Biochemist: The target is a DUF4166 domain-containing protein from Pseudomonadota: MTRNHTQPVFQQALGSAWEKLGDVIRRHYTMTPFSDDYVCVRGTMNEVHHAPWAALLMPFGRLFGALVPYTGTDVPIEVHYRCSPGDANLYWDRVFHFAGRKPFHFRSHMEHTAAHGAEVIEYVRFGIGMRLAVSAEDGALVFRDQGYIWRVAGLRIPLPLGLFMGTAYVEERPDPTSPEHFTMKMLLRHRWFGDVFRYSGRFHLPSSPASRTGSQ

The starting design is a 93-residue minibinder: MTKEEKYEKLLNDLEEKATFVAQANKDMDKGLLSTEDLEFYLFMLEYARMFLKGLLKAAKKHGISKSVQRQIKAKIAFAERNIKKVKKELASR

A model of the two together, with the target as the first chain:
């Protein structure tokens, strides 16, 4: 019996719902586990915003690479999606180009845990993970916060970060005006303090698949 | 919810999450946490203490009951005891 752990991470998590995603959404997630596959999308973040009080979270976020510390509009961005022969993970490197600053890298990787079905875990530094329920909703890939964990000592310990940072919603949605474009939106909302972070942007993925040798 | 009820809910949520501290301490006592794990754990405890001190200051400004203020102070003391324990462990490395 062969397990199909060579399917893309989100195809594994979504199962049959994968086919309900818009084409542009599926196309930038076709990288397979244990491969050298690479895709880059480029775009502009029309909003990168955090609440003024979220500045208290910035040392934490910068230390762990989990939060973007700057704000802006029309911020150029690229996202590098990469798999590795050494594991089944999907690696993300979001590169923000804020005016007058060195590029800011927000790095993470996605791991699918079969025990949880339609969940992925997005890990940042130090084994801090965000559990995300994934779904296909009207052609969009939607991620909903299921809590944080700390992977340590062979365990996944529930981490009460949600009490401080709030809960996340992320979507990637086909742009109805172009088959080569999609939009993204991320909201991190605290039940008492309201919006902590808001990011939104529009991205271009050309119809031809990018390769490591031809994509930047 | 009233402001008082929001504070009480937050404190109850923190109490329910005390198992994180218990598990981390258990793993620390067994020697299962690396120096980097301990540094992260210490950072989390220091951040929680800072958050709770800010919460206490806000509670005083908002006229929140002394009962709730005492609960916040007790959680600050709990965080401070665990910070001391982790610092002792780090110093022994």

How does it sit?

Structural biologist: Two binder helices lie against a largely hydrophobic surface. The first runs from the target's Arg191 and Trp192 toward its Leu155 and Ile157, while the second covers its Phe60, Phe64, Trp150 and Phe164. All structures and binding effects here are computed, not measured, and may be mistaken.

Biochemist: Take isoleucine in place of the binder's Leu10, a first-helix residue with no steady target contact. How does that design bind?

Structural biologist: More tightly than the start, by prediction, so it becomes the working design. Ile10 rests against target Trp192, which loses binder Lys6 but gains a hydrogen bond with binder Asp13. Branching nearer the backbone may fit that ring better than leucine's shape does.

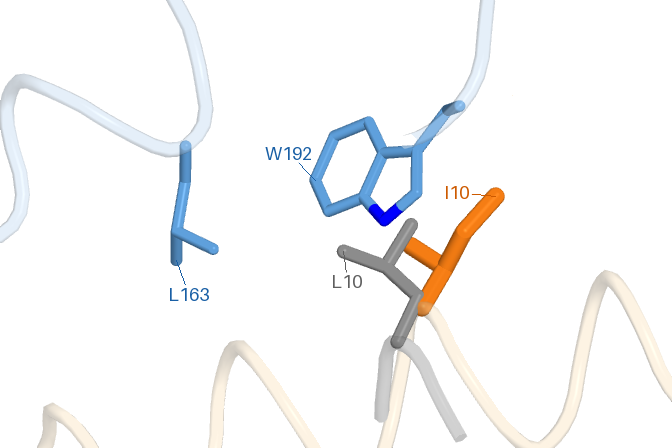
Isoleucine (orange) in place of Leu10 (gray), with target Leu163 and Trp192 (blue). Dashes in these pictures mark polar contacts in a single prediction; a bond that most other predictions lack is treated as absent in the text.

Biochemist: Along that helix, Phe20 touches the target's Trp150, Ile157, Leu159 and Pro160. Is methionine in its place likely to harm binding?

Structural biologist: Yes, it is predicted to, so Phe20 stays. The bound arrangement is uncertain, leaving no reliable contacts to explain the loss.

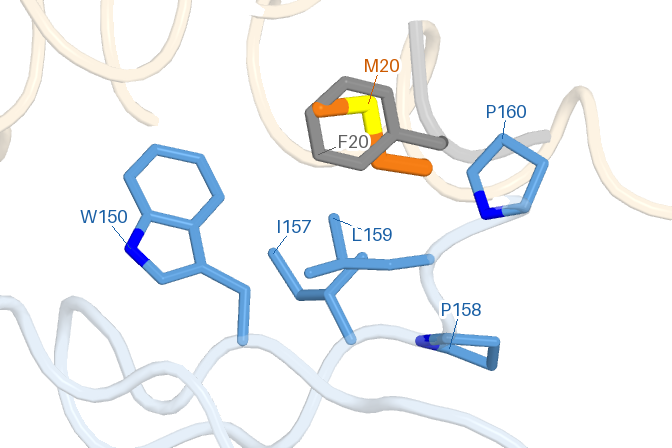
Methionine in place of Phe20, with target Trp150, Ile157, Leu159 and Pro160.

Biochemist: The binder's Asp27, also in the first helix, only grazes target Ala153. Would isoleucine there be a downgrade?

Structural biologist: No, a large predicted upgrade, and it is carried forward. Ile27 lies against the target's Leu155 and Ile157, and binder Glu16 gains a salt bridge to target Arg191. A nonpolar side chain probably suits this greasy patch much better than a carboxylate, which prefers water.

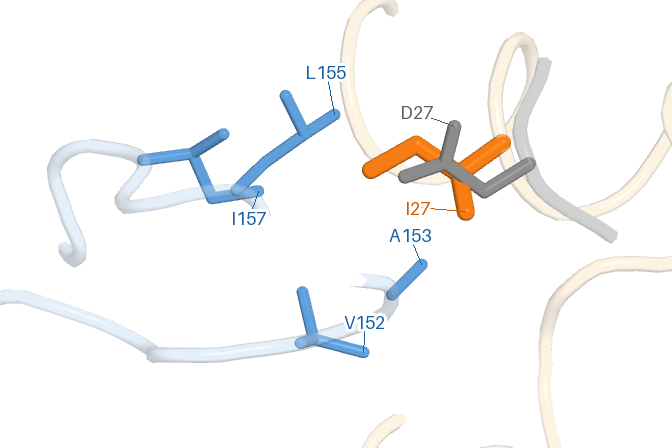
Isoleucine in place of Asp27, with target Ala153, Leu155 and Ile157.

Biochemist: On the binder's second helix, Ala48 just brushes target Phe164. Is a design with tyrosine there worth making for tighter binding?

Structural biologist: Probably not, as predicted binding is about the same, and Ala48 stays. Tyrosine hardly reaches Phe164 either, so its bulk seems to add no useful packing.

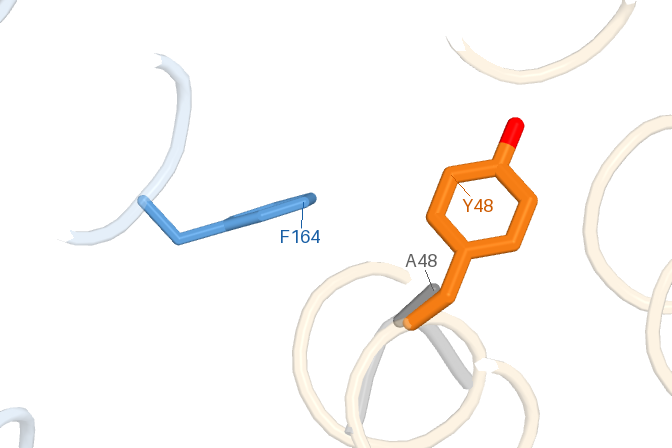
Tyrosine in place of Ala48, with target Phe164.

Biochemist: Phe43, on the same helix, meets the target's Pro59, Phe60 and Leu63. Does methionine in its place leave binding intact?

Structural biologist: No, it impairs modelled binding and is dropped. Methionine keeps Leu63 but trades Pro59 and Phe60 for the target's Phe64 and Phe126. A flexible chain may cover this target helix less well than a flat ring.

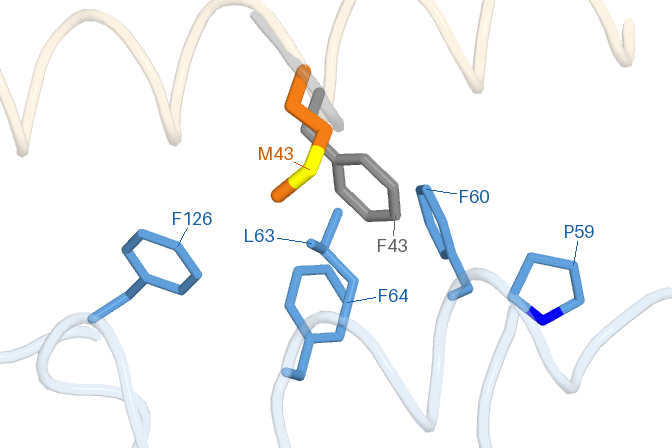
Methionine in place of Phe43, with target Pro59, Phe60, Leu63, Phe64 and Phe126.

Biochemist: With Ile27 present, binder Phe20 still touches the target's Trp150, Ile157, Leu159 and Pro160. How does methionine in its place compare now?

Structural biologist: It is predicted to bind far more weakly than the working design. Met20 holds Leu159 and Pro160 but lets go of Trp150 and Ile157, and binder Glu16 loses its salt bridge. The broad ring is probably needed to span this patch, and it stays.

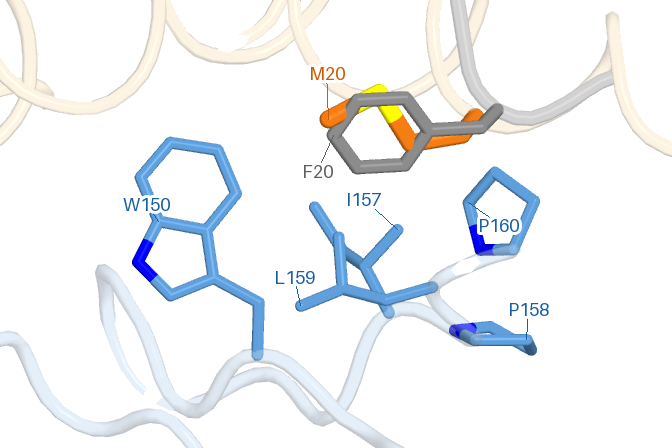
Methionine in place of Phe20, with target Trp150 and Ile157 through Pro160.

Biochemist: Is leucine in place of binder Phe43, the ring against the target's Pro59, Phe60 and Leu63, likely to be harmful?

Structural biologist: Yes, binding is expected to weaken, so it is set aside. Of those three, leucine reaches only Leu63. It is hydrophobic, but apparently too small to cover the same surface.

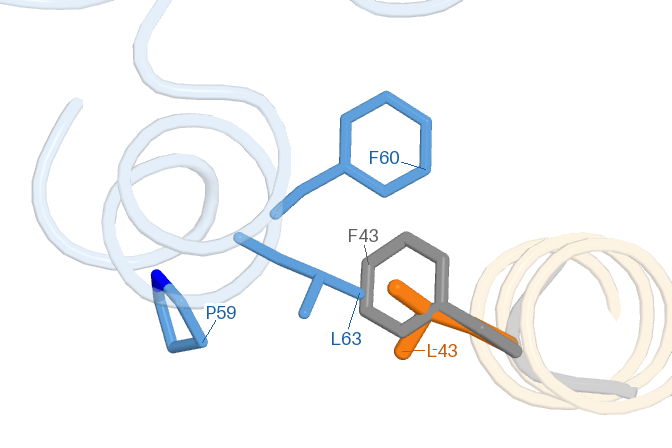
Leucine in place of Phe43, with target Pro59, Phe60 and Leu63.

Biochemist: Phe40, in the binder's second helix, nestles among the target's Leu63, Phe64, Phe126, Ile128, Trp150 and Leu159. Should tyrosine there count as a downgrade?

Structural biologist: Yes, a large one by prediction, so Phe40 stays. Of those partners, tyrosine retains only Phe64 and Phe126. Burying a hydroxyl among nonpolar groups is costly, which may force the ring out of position.

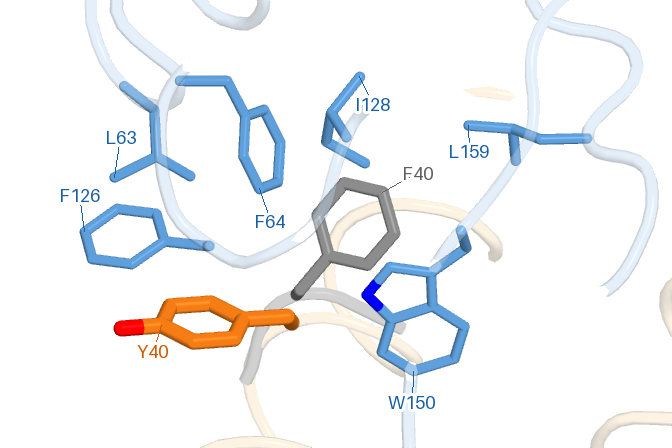
Tyrosine in place of Phe40, with target Leu63, Phe64, Phe126, Ile128, Trp150 and Leu159.

Biochemist: Binder Ile10 leans on target Trp192. Is a design with leucine back in its place worth synthesizing?

Structural biologist: No, it is predicted to bind worse, and isoleucine remains. Leucine only skims Trp192, and binder Asp13 loses its hydrogen bond to that residue. This mirrors the earlier comparison and suggests that shape matters even between side chains of equal size.

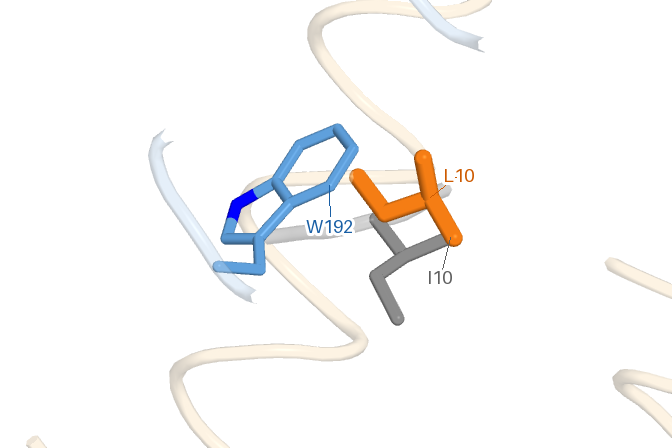
Leucine in place of Ile10, with target Trp192.

Biochemist: Does binding stay intact with glutamate in place of binder Phe43, which covers the target's Pro59, Phe60 and Leu63?

Structural biologist: No, computed binding suffers, and the change is not kept. Glutamate makes only glancing contact with Phe60 and Leu63. These nonpolar residues presumably offer its charge nothing to make up for lost water.

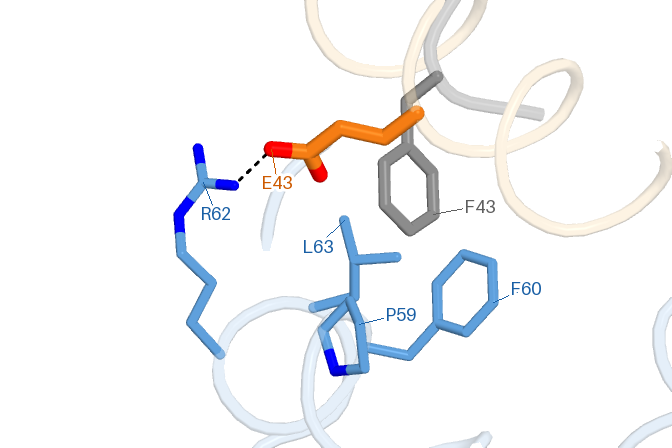
Glutamate in place of Phe43, with target Pro59, Phe60, Arg62 and Leu63.

Biochemist: Early in the binder's second helix, Asp37 sits against the target's Trp150 and Val152. How does a design with valine there compare?

Structural biologist: It binds far more weakly in the prediction, so Asp37 stays. Valine keeps Trp150 but loses Val152, while binder Glu16 loses its salt bridge to target Arg191. Valine's poor fit in helices may contribute, but the contacts don't fully explain so large a drop.

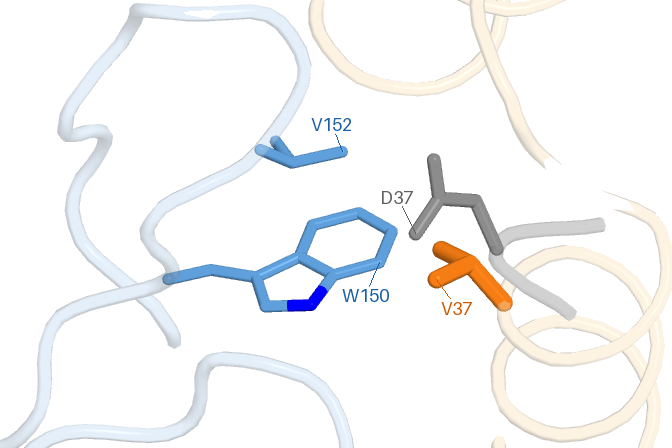
Valine in place of Asp37, with target Trp150 and Val152.

Biochemist: Is glutamine in place of binder Ile10, the neighbour of target Trp192, likely to hurt?

Structural biologist: Yes, weaker binding is predicted, and the working design stands. Glutamine still meets Trp192, but the binder's Asp13 and Leu14 stop packing against it. A flexible, polar chain may support that cluster less well.

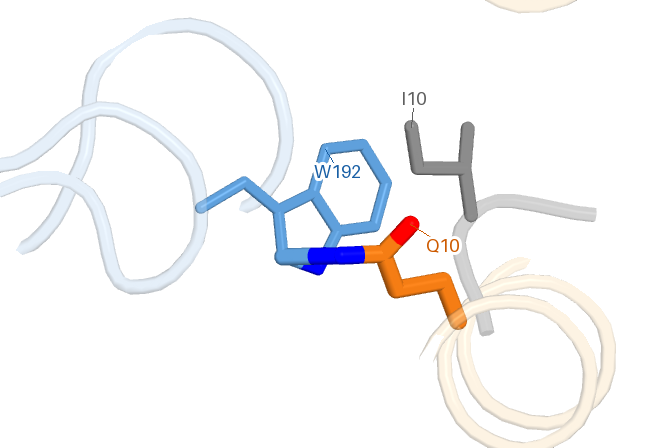
Glutamine in place of Ile10, with target Trp192.

Biochemist: Next door, binder Lys9 scarcely reaches target Arg191. Would tyrosine in its place be a step down?

Structural biologist: Yes, a predicted downgrade, so Lys9 remains. Tyrosine lies against Arg191 and hydrogen-bonds to it, but binder Asp13 loses its own packing there and its hydrogen bond to target Trp192. The new contacts may come at the expense of more useful ones.

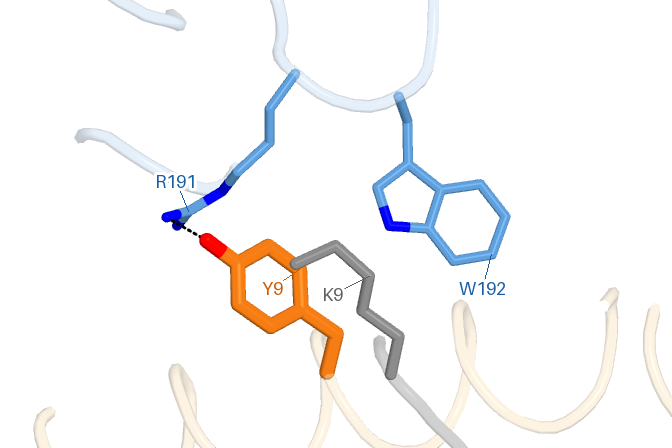
Tyrosine in place of Lys9, with target Arg191 and Trp192.

Biochemist: What about tyrosine in place of binder Phe43, over the target's Pro59, Phe60 and Leu63? Is that worth making?

Structural biologist: No, it is expected to bind worse, and phenylalanine stays. Tyrosine keeps Phe60 and Leu63 but exchanges Pro59 for target Phe64. The hydroxyl may shift the ring, so being aromatic seems insufficient here.

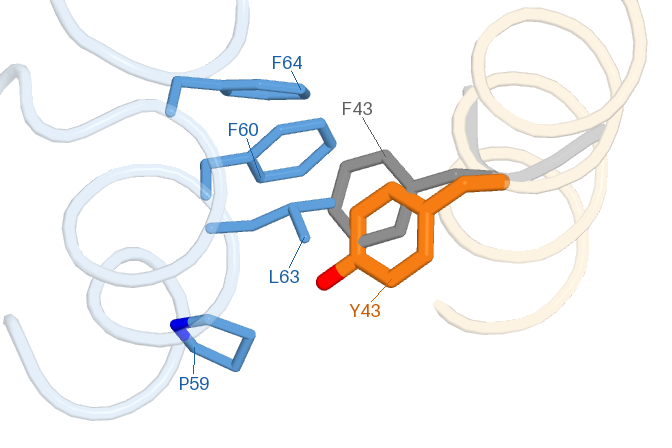
Tyrosine in place of Phe43, with target Pro59, Phe60, Leu63 and Phe64.

Biochemist: Leu33, in the loop between those binder helices, touches target Trp150. Does proline in its place preserve binding?

Structural biologist: No, it impairs predicted binding and is left out. Proline meets target Val152 instead, and binder Asp37 also loses Trp150, although binder Tyr41 gains it. Proline's restricted backbone may reshape the turn.

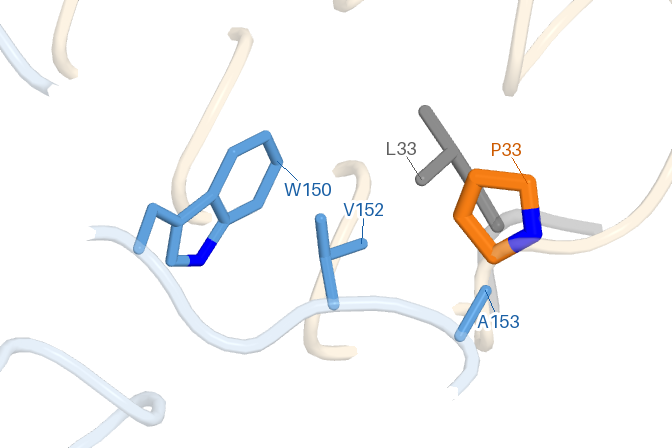
Proline in place of Leu33, with target Trp150, Val152 and Ala153.

Biochemist: Midway along the binder's first helix, Lys17 only brushes target Pro160. How does a design with valine there bind?

Structural biologist: More tightly, by prediction, and it becomes the working design. Val17 settles against target Phe164, with no other contacts changing. A compact nonpolar group probably suits that aromatic surface better than a long, charged one.

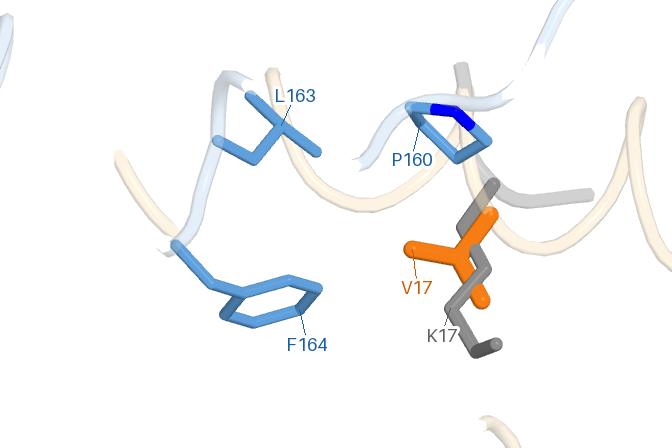
Valine in place of Lys17, with target Pro160, Leu163 and Phe164.

Biochemist: Binder Ile10 still rests on target Trp192. Is histidine in its place likely to do harm?

Structural biologist: No, it is predicted to be neutral, so Ile10 stays. Histidine both lies against Trp192 and hydrogen-bonds to it. That bond may offset the cost of partly burying a polar ring.

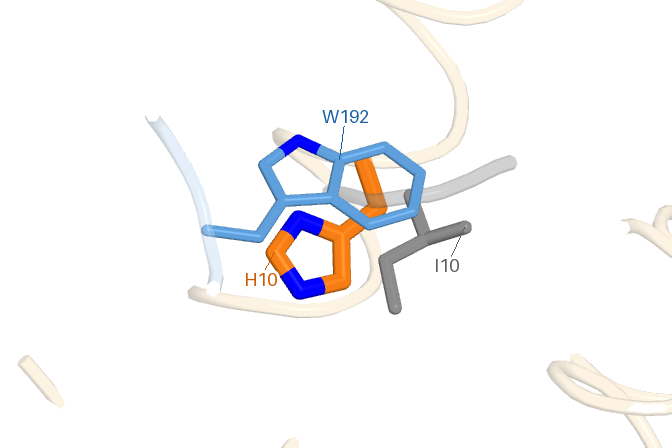
Histidine in place of Ile10, with target Trp192.

Biochemist: Binder Ile27 contacts the target's Leu155 and Ile157. Is leucine in its place a downgrade?

Structural biologist: No, essentially a sideways move in the prediction, and isoleucine is retained. Leucine rests on target Ala153 instead. This patch seems to accept either nonpolar shape.

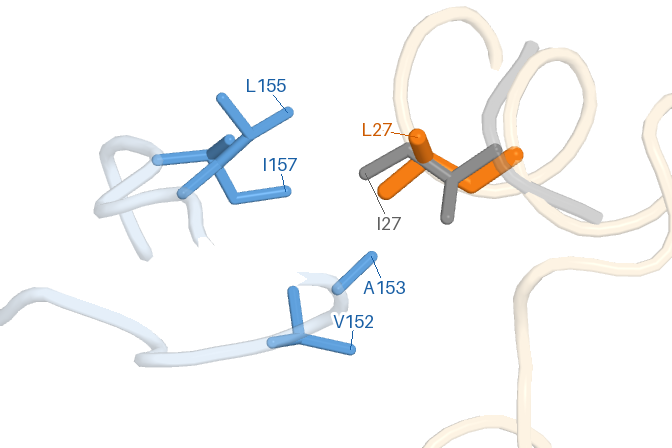
Leucine in place of Ile27, with target Ala153, Leu155 and Ile157.

Biochemist: Which design comes out best overall?

Structural biologist: The one with isoleucine in place of both Leu10 and Asp27, and valine in place of Lys17. It is predicted to bind far better than the start, with a confidently modelled interface. Its sequence is: MTKEEKYEKILNDLEEVATFVAQANKIMDKGLLSTEDLEFYLFMLEYARMFLKGLLKAAKKHGISKSVQRQIKAKIAFAERNIKKVKKELASR

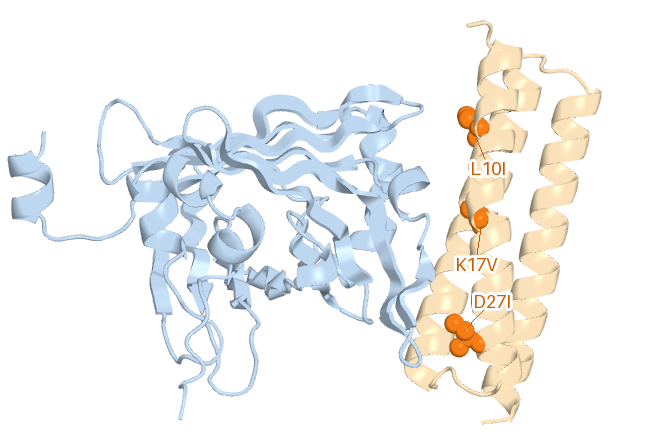
The final complex, with the target pale blue, the binder pale orange, and binder Ile10, Val17 and Ile27 as orange spheres.

Biochemist: So what does this target want from a binder?

Structural biologist: The predictions favor phenylalanine at binder positions 20, 40 and 43, the first two around target Trp150 and the third on target Pro59 and Phe60. They also favor isoleucine or leucine at binder position 27, valine at 17 against target Phe164, and isoleucine or histidine at 10 against target Trp192. At the polar edge, the binder's Asp13 and Glu16 pair with target Arg191.

They disfavor smaller, charged or hydroxyl-bearing replacements for the phenylalanines wherever those appear, along with leucine or glutamine at binder position 10, tyrosine at 9 and proline at 33. Nor do they reward hydrophobicity everywhere: binder Asp27 is better replaced, but Asp37 fares far better than valine.